# An antibody Fv against a tetratricopeptide repeat-containing protein

The binder covers a largely helical surface of a tetratricopeptide repeat-containing protein from *Caloramator quimbayensis*, where aliphatic side chains lie among charged and polar ones.

Target sequence: MSFSCFNLALKLNWKEKNKSISRDYIEERLSRLYIVLGEYDKAINLLIKYRNNKNYINNAAKSYIFRTLNLAEELKNVS

Starting antibody Fv: VH: EVQLQESGPSLVKPSQTLSLTCSVTGDSVTRSRWSWIRKFPGNKLEYMGYIGSKGATYYHPSLKSRISITRDTSKNQHYLQLSSVTTEDTATYYCANGDGKYWGEGTLVTVSA VL: DIVLTQSPATLSVTPGDSVSLSCRASQSLGYSLHWYQQKSHESPRLLIKYAFDRVSGIPSRFSGSGSGTDFTLSINSVETEDFGMYFCQQSFSRPRTFGGGTKLEIK

Predicted structure:
């Protein structure tokens, strides 16, 4: 799925809260794409807000959002 | 516990090369990104550049023609060289780790005839 | 280059006061704005990363907020050990840049 498709999905999901795909899932997937591209600050910027307000995260997403965020931070610190 | 310490001359003449060493204890120089930052008189900070865990470097564009950051893994040290210095390079020089949590004590370098 | 403008340049307070320090960016940073403290004759100390994420070991009286171009460092009930310089630093784009600093001094 391209960057344009992900960004459109986020805009649609944000405006349509009762869609089947949650915003945190889309953001985590886009963050992983940024990690592959070496754009670690962009990856961190998508997910860091969930460290501040954990109430936005459903239980199914918690472990892999924070795992992806921690990976992005670690890769940034060594690159 | 990670500790960093800068060392080198405190006085350098214009047109010479400023050479500084950062000695690292408590972590391997190959396990993080290592940065050089300087603080000018008047409290202006400049991020000069860094060397990554695999040895790749990044340099501030205004310094790119004059700066070199290298490392010696056997001594667990990394180095700053800044060529063709002028009095405008007078500053306190710091080394720091990649996320900015650990800094050296800093060393004042004065460029003066 | 991204310019970070810190205000005020100097803030004179008594211990126990609560204060807010401003950092404004010339373009959006998302959350990629970090706060450092530097006391006299000491190296910089990282307080807050990514606008709000307090570094382990930093007292809870320090907090950060904002995103995009406007960021705030807040200190609840300033203690005598808090006086010194405060700098913001962005990592959103290269070159990484610092703000000009705010001096927090005793009144």
């Amino acid at each position: 799925m391209s960057f344009s498709c992900f960004n459109l999905a986020l805009k649609l999901n944000w405006k349509e809260k009762n869609k089947s795909i949650s915003r945190d899932y889309i953001e985590e997937r886009l963050s992983r794409l940024y990690i592959v591209l070496g754009e670690y600050d962009k990856a961190i910027n998508l997910l860091i807000k969930y460290r501040n307000n954990k109430n936005y995260i459903n239980n199914a997403a918690k472990s892999y959002i924070f795992r992806t965020l921690n990976l992005a931070e670690e890769l940034k610190n060594v690159s | 516990e990670v500790q960093l310490q800068e060392s080198g001359p405190s006085l350098v003449k214009p047109s010479q090369t400023l050479s500084l060493t950062c000695s690292v204890t408590g972590d391997s120089v190959t396990r993080s990104r290592w940065s050089w930052i300087r603080k000018f008189p008047g409290n202006k900070l400049e991020y000069m550049g860094y060397i990554g865990s695999k040895g790749a470097t990044y340099y501030h564009p205004s310094l790119k023609s004059r700066i070199s950051i290298t490392r010696d893994t056997s001594k667990n040290q990394h180095y700053l060289q800044l060529s063709s210095v002028t009095t405008e390079d007078t500053a306190t020089y710091y080394c720091a780790n990649g996320d900015g949590k650990y800094w050296g004590e800093g060393t004042l370098v004065t460029v003066s005839a | 280059d991204i310019v970070l403008t810190q205000s005020p340049a100097t803030l004179s307070v008594t211990p126990g006061d609560s204060v807010s320090l401003s950092c404004r960016a010339s373009q959006s940073l998302g959350y990629s704005l970090h706060w450092y403290q530097q006391k006299s004759h000491e190296s910089p100390r990282l307080l807050i990363k990514y606008a709000f994420d307090r570094v382990s070991g930093i007292p809870s009286r320090f907090s950060g907020s904002g995103s995009g171009t406007d960021f705030t460092l807040s200190i609840n009930s300033v203690e005598t050990e808090d006086f010194g310089m405060y700098f913001c630093q962005q990592s959103f784009s290269r070159p990484r840049t610092f703000g000009g600093g705010t001096k927090l001094e005793i009144k």

VL lies across target Asp41 to Asn52 and reaches Glu73 and Lys76, while VH meets the target's tail, Lys76 to Ser79. Numbering is sequential along each chain. Binder residues carry a VH or VL label; other numbered residues are the target's. All structures and outcomes here are computed predictions, not measurements. Each trial is compared with the parent sequence, the best design up to that point.

## The VH loops and VL CDR1

Trial 1 combines VH p.Ser32Gly and VL p.Tyr31Phe. The serine grazes Asn77 and Val78; the tyrosine packs against Ile48 and Lys49 and hydrogen-bonds to Asn45 through its backbone. The modelled interface deteriorates. The phenylalanine keeps those contacts and the glycine gains a backbone bond to Asn77, but VH Ser53 loses one to Val78. Glycine's flexibility may unsettle the grip on the tail, though neither substitution is isolated.

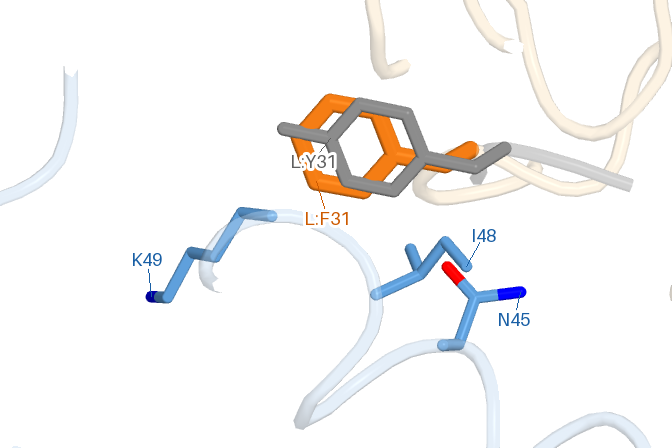
VL p.Tyr31Phe beside target Asn45, Ile48 and Lys49, with old side chains in gray, new ones in orange and target residues in blue. Dashes in these pictures mark polar contacts in a single prediction; the text follows the consensus of the predictions, so the two can differ.

Trial 2 makes VH p.Gly52Ser and VH p.Ala56Gly. The glycine brushes Val78 and Ser79, and the alanine has no stable contact. Predicted binding is stronger, and both substitutions enter the parent sequence. VH Ser52 now packs against Ser79, plausibly filling a small gap, although an indirect contribution from VH Gly56 remains possible.

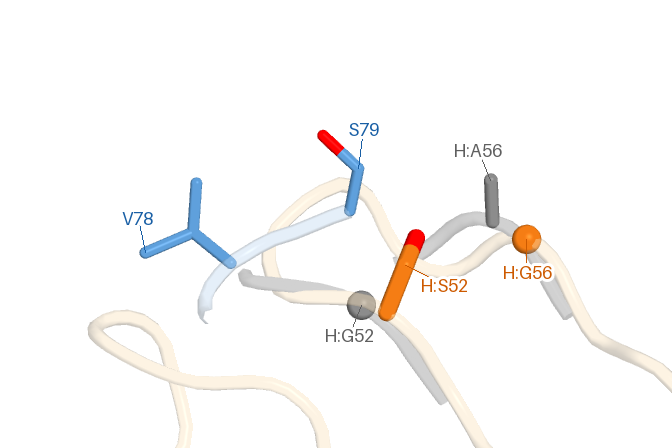
VH p.Gly52Ser and VH p.Ala56Gly with target Val78 and Ser79.

Trial 3 introduces VH p.Ser53Arg and VL p.Tyr31Arg, replacing a serine that packs and hydrogen-bonds with Val78 and the tyrosine over Ile48 and Lys49. The pair is computed to be strongly unfavorable. No reliable binding arrangement emerges. One arginine may crowd Val78, or the other may be repelled by Lys49.

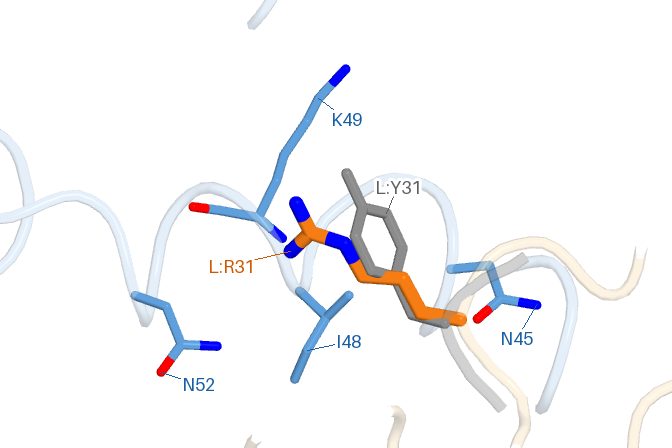
VL p.Tyr31Arg with target Asn45, Ile48, Lys49 and Asn52.

Trial 4 pairs VL p.Gly30Met, at a glycine just touching Asn45, with VL p.Tyr31Asp, at the ring against Ile48 and Lys49. Predicted binding is much weaker, and the complex again cannot be placed with confidence. Losing aromatic cover for Ile48 could explain both failures, though the methionine might also distort the loop.

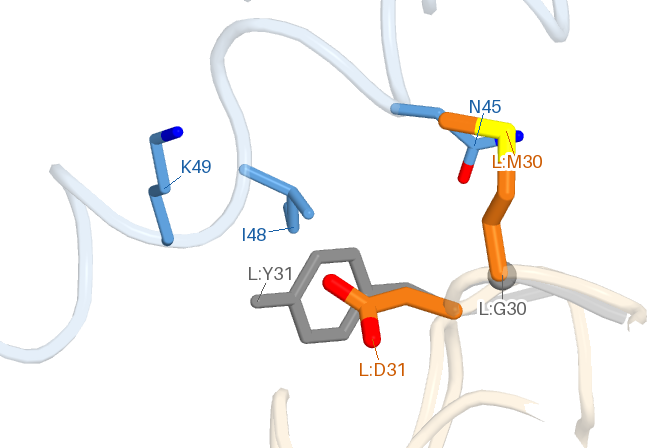
VL p.Tyr31Asp and VL p.Gly30Met with target Asn45, Ile48 and Lys49.

Trial 5 tests VH p.Ser32Gln and VL p.Tyr31Trp. The serine now hydrogen-bonds to the Asn77 backbone, while the tyrosine meets Asn45, Ile48 and Lys49. The result is computed to be unfavorable. The tryptophan preserves these contacts, but the glutamine only skims Asn77. VL Arg96 gains a salt bridge to Asp41 as VL Lys49 loses one to Glu73 and VH packing on the tail thins, suggesting that the larger side chains shift the fit.

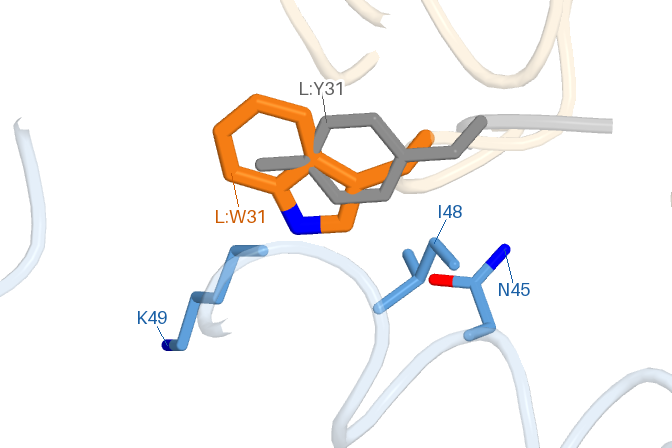
VL p.Tyr31Trp with target Asn45, Ile48 and Lys49.

## Around the target's tail

Trial 6 brings VH p.Ser52Asp and VH p.Gly98Thr. The serine packs against Ser79, and the glycine lightly touches Asn77. The modelled interface deteriorates sharply. The aspartate hardly reaches Ser79, the threonine makes no lasting contact, and VH Arg33 and VH Ser53 lose bonds to the tail's backbone. Added charge or bulk probably displaces the tail, and a new VL Arg96 salt bridge to Asp41 does not compensate.

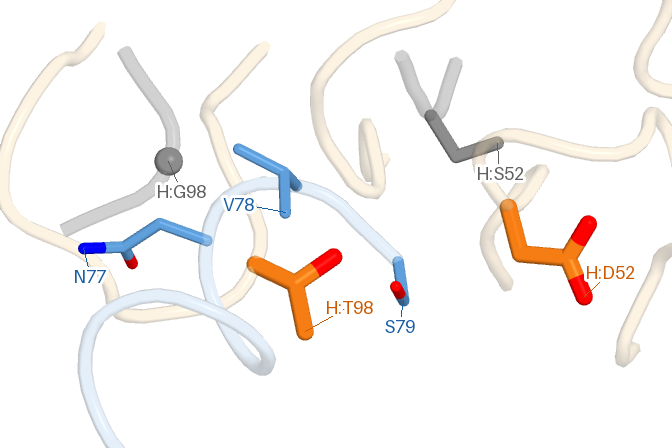
VH p.Ser52Asp and VH p.Gly98Thr with target Asn77, Val78 and Ser79.

Trial 7 joins VH p.Arg33Lys to VL p.Phe92Leu. The arginine bonds to the backbones of Lys76 and Asn77 and packs against Val78 and Ser79; the phenylalanine has no steady contact. The modelled interface improves, and both are carried forward. The lysine keeps those interactions, adding a bond to the Ser79 backbone and packing against Asn77, while the leucine grazes Asp41 and Asn45. Lysine's compact charged tip may fit the tail's carbonyls better, although credit cannot be separated.

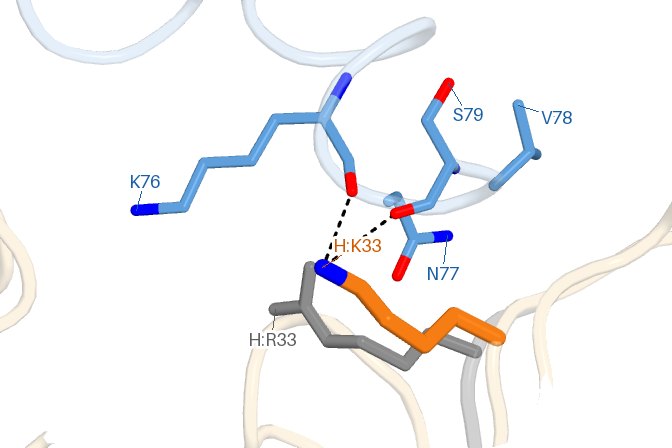
VH p.Arg33Lys with target Lys76, Asn77, Val78 and Ser79.

## VL on the helical face

Trial 8 makes VL p.Leu29Asn and VL p.Phe52Ser. The leucine brushes Asn45; the phenylalanine rests against Ile48, Lys49 and Asn52. Predicted binding is weaker. The asparagine still brushes Asn45, but the serine offers only a backbone bond to Asn52, and VL Ser32 loses its bond to Asp41. Removing the ring's nonpolar packing is a likely cost.

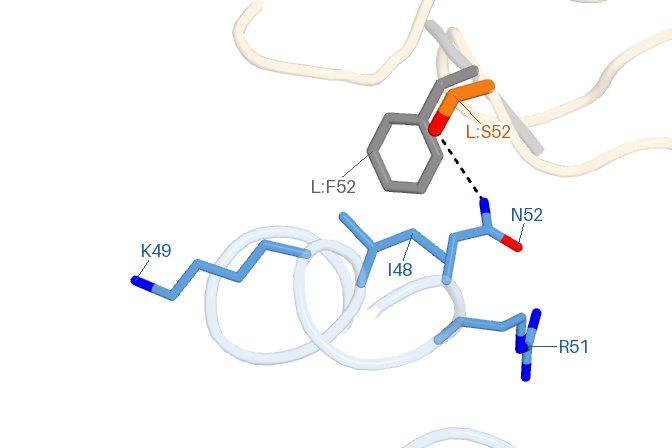
VL p.Phe52Ser with target Ile48, Lys49, Arg51 and Asn52.

Trial 9 applies VL p.Tyr31Trp and VL p.Tyr50Trp. The first tyrosine meets Asn45 and Ile48; the second hydrogen-bonds to Asp41 and Lys76 and packs against Asp41, Ile44 and Ile48. The modelled interface deteriorates. Both tryptophans pack, and VL Trp50 bonds to Glu73, but the tyrosine's bonds disappear, as do those from VL Ser91 to Lys76 and VH Asp99 to Asn77. Larger rings apparently cannot replace this polar network.

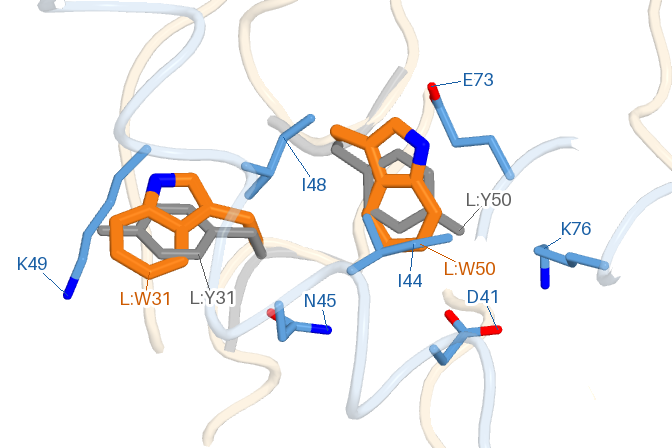
VL p.Tyr50Trp and VL p.Tyr31Trp with target Asp41, Ile44, Asn45, Ile48, Lys49, Glu73 and Lys76.

Trial 10 combines VH p.Thr30Ser, at a residue without stable contacts, and VL p.Asp53Val, at an aspartate salt-bridged to Arg51 but close to negative Glu73. Predicted binding is essentially unchanged, so the parent sequence stays. The serine remains unengaged and the valine packs against Ile48. VH Asp99 loses its bond to Asn77, and VL Lys49 no longer sits near Arg51. New packing and reduced repulsion may offset the lost bridge.

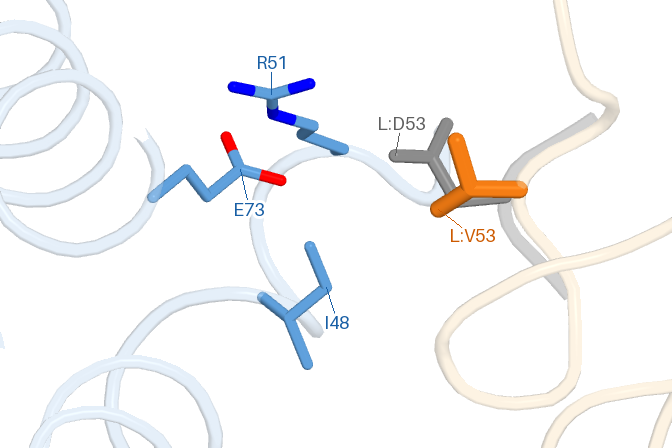
VL p.Asp53Val with target Ile48, Arg51 and Glu73.

Trial 11 again replaces the Arg51 partner through VL p.Asp53Val, alongside VH p.Lys54Leu at a lysine with no steady contact. The pair is computed to be about neutral and is not kept. The leucine stays clear of the target and the valine meets Ile48, suggesting the same trade.

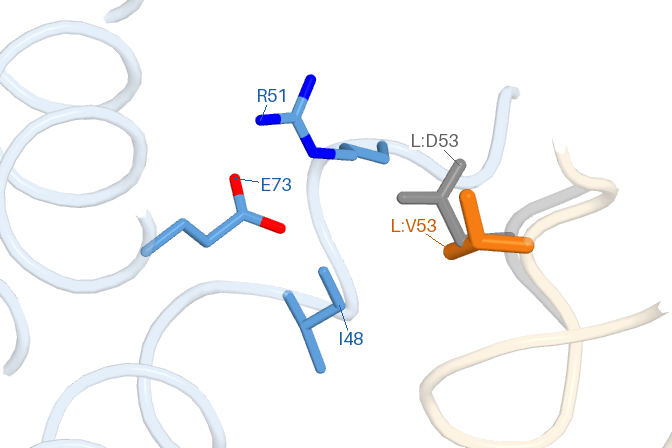
VL p.Asp53Val shown against target Ile48, Arg51 and Glu73.

Trial 12 tests VL p.Leu29Ser and VL p.Leu92Val. Both leucines graze Asn45, and the second also grazes Asp41. These substitutions are computed to be unfavorable. The serine still skims Asn45, the valine reaches only Asp41, and VL Tyr50 stops packing against Asp41. Such light contacts explain little; VL Leu29, also replaced in trial 8, may support its loop.

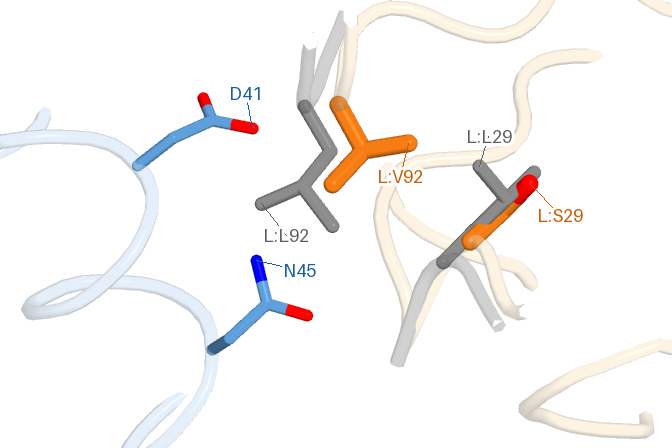
VL p.Leu92Val and VL p.Leu29Ser with target Asp41 and Asn45.

## The tail and its neighboring charges

Trial 13 makes VH p.Ser53Ala and VH p.Asp99Ser. The serine packs against Val78 and bonds to it through both hydroxyl and backbone; the aspartate packs and bonds with Asn77. Predicted binding is stronger, and both join the parent sequence. The alanine retains the packing and backbone bond, while VH Ser99 merely brushes Asn77. Lost contacts do not explain the gain, but a methyl may suit Val78, or removing the charge may ease burial.

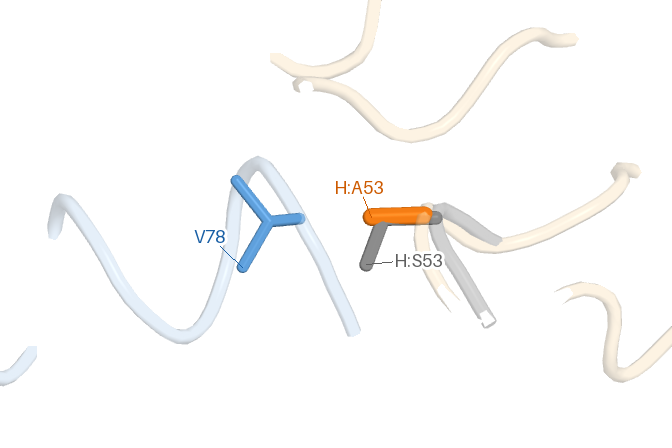
VH p.Ser53Ala with target Val78.

Trial 14 introduces VH p.Arg31Phe and VH p.Lys33Pro. The arginine grazes Val78, while the lysine bonds to the backbones of Lys76, Asn77 and Ser79. The modelled interface deteriorates greatly. The phenylalanine also just grazes Val78. The proline packs against the tail without hydrogen bonds, and VH Ser32 and VL Ser91 lose their bonds to Asn77 and Lys76, respectively. Proline is the likely cause, having neither a backbone NH nor a side-chain donor.

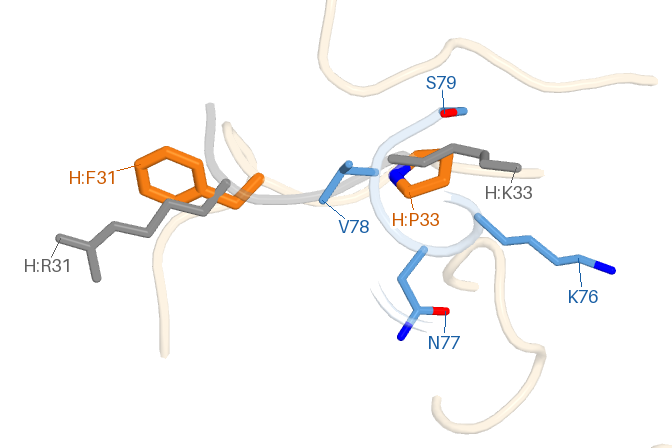
VH p.Lys33Pro and VH p.Arg31Phe with target Lys76, Asn77, Val78 and Ser79.

Trial 15 pairs VH p.Thr30Ser, again without stable contacts, with VL p.Arg96Tyr, whose arginine lies near the likewise positive Lys76. The modelled interface is about as good as before, and neither is retained. The tyrosine skims Lys76, VL Tyr50 loses its bond to that lysine, and VL Ser91 bonds to it through its backbone instead. These changes may cancel the relief from repulsion.

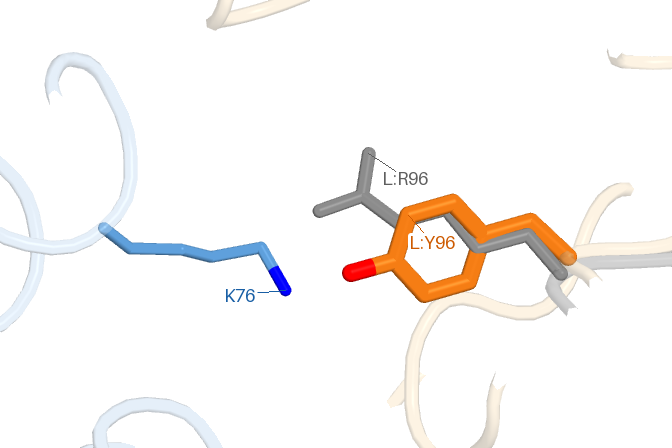
VL p.Arg96Tyr with target Lys76.

Trial 16 revisits VH p.Lys54Leu and VL p.Asp53Val in the updated parent sequence, where the lysine remains unengaged and the aspartate bridges to Arg51. Predicted binding holds roughly level, and the parent sequence stands. Only the valine makes steady contact, with Ile48, again suggesting that packing can stand in for the bridge.

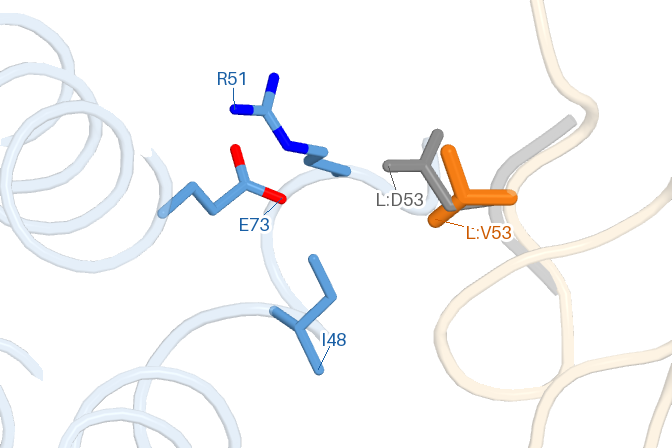
VL p.Asp53Val amid target Ile48, Arg51 and Glu73.

## The whole interface

The best design comes from trial 13 and carries VH p.Arg33Lys, p.Gly52Ser, p.Ser53Ala, p.Ala56Gly and p.Asp99Ser, plus VL p.Phe92Leu. Its interface is confidently modelled, and predicted binding is much stronger than at the start.

Final sequence: VH: EVQLQESGPSLVKPSQTLSLTCSVTGDSVTRSKWSWIRKFPGNKLEYMGYISAKGGTYYHPSLKSRISITRDTSKNQHYLQLSSVTTEDTATYYCANGSGKYWGEGTLVTVSA VL: DIVLTQSPATLSVTPGDSVSLSCRASQSLGYSLHWYQQKSHESPRLLIKYAFDRVSGIPSRFSGSGSGTDFTLSINSVETEDFGMYFCQQSLSRPRTFGGGTKLEIK

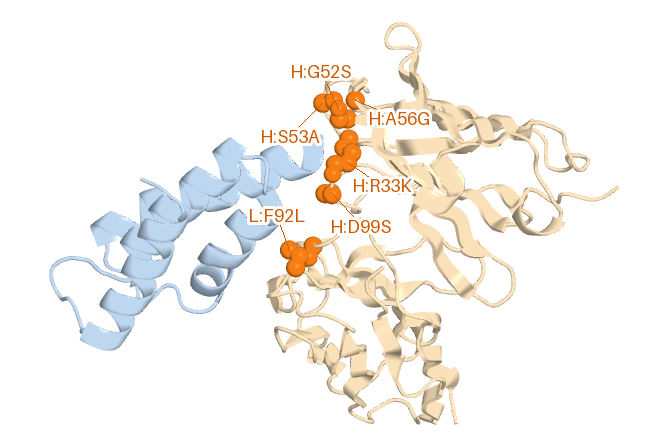
The whole final complex, with the target in pale blue, the binder in pale orange and side chains that differ from the start as orange spheres.

At the target's tail, the predictions favor backbone hydrogen bonding by VH Lys33, surrounded by small residues: VH Ser32, Ser52 and Ala53. On the helical face, they favor aromatic cover of Ile48 by VL Tyr31, Tyr50 and Phe52, with hydroxyls from VL Ser32, Tyr50 and Ser91 serving Asp41, Asn45 and Lys76. VL position 53 accepts aspartate or valine, and VL position 96 arginine or tyrosine.

Because substitutions come in pairs, individual blame is uncertain. Still, the predictions argue against proline at VH 33, added bulk or charge at VH 52 and 53, charge at VL 31, tryptophan for the two VL tyrosines, and small polar replacements for VL Leu29 or Phe52.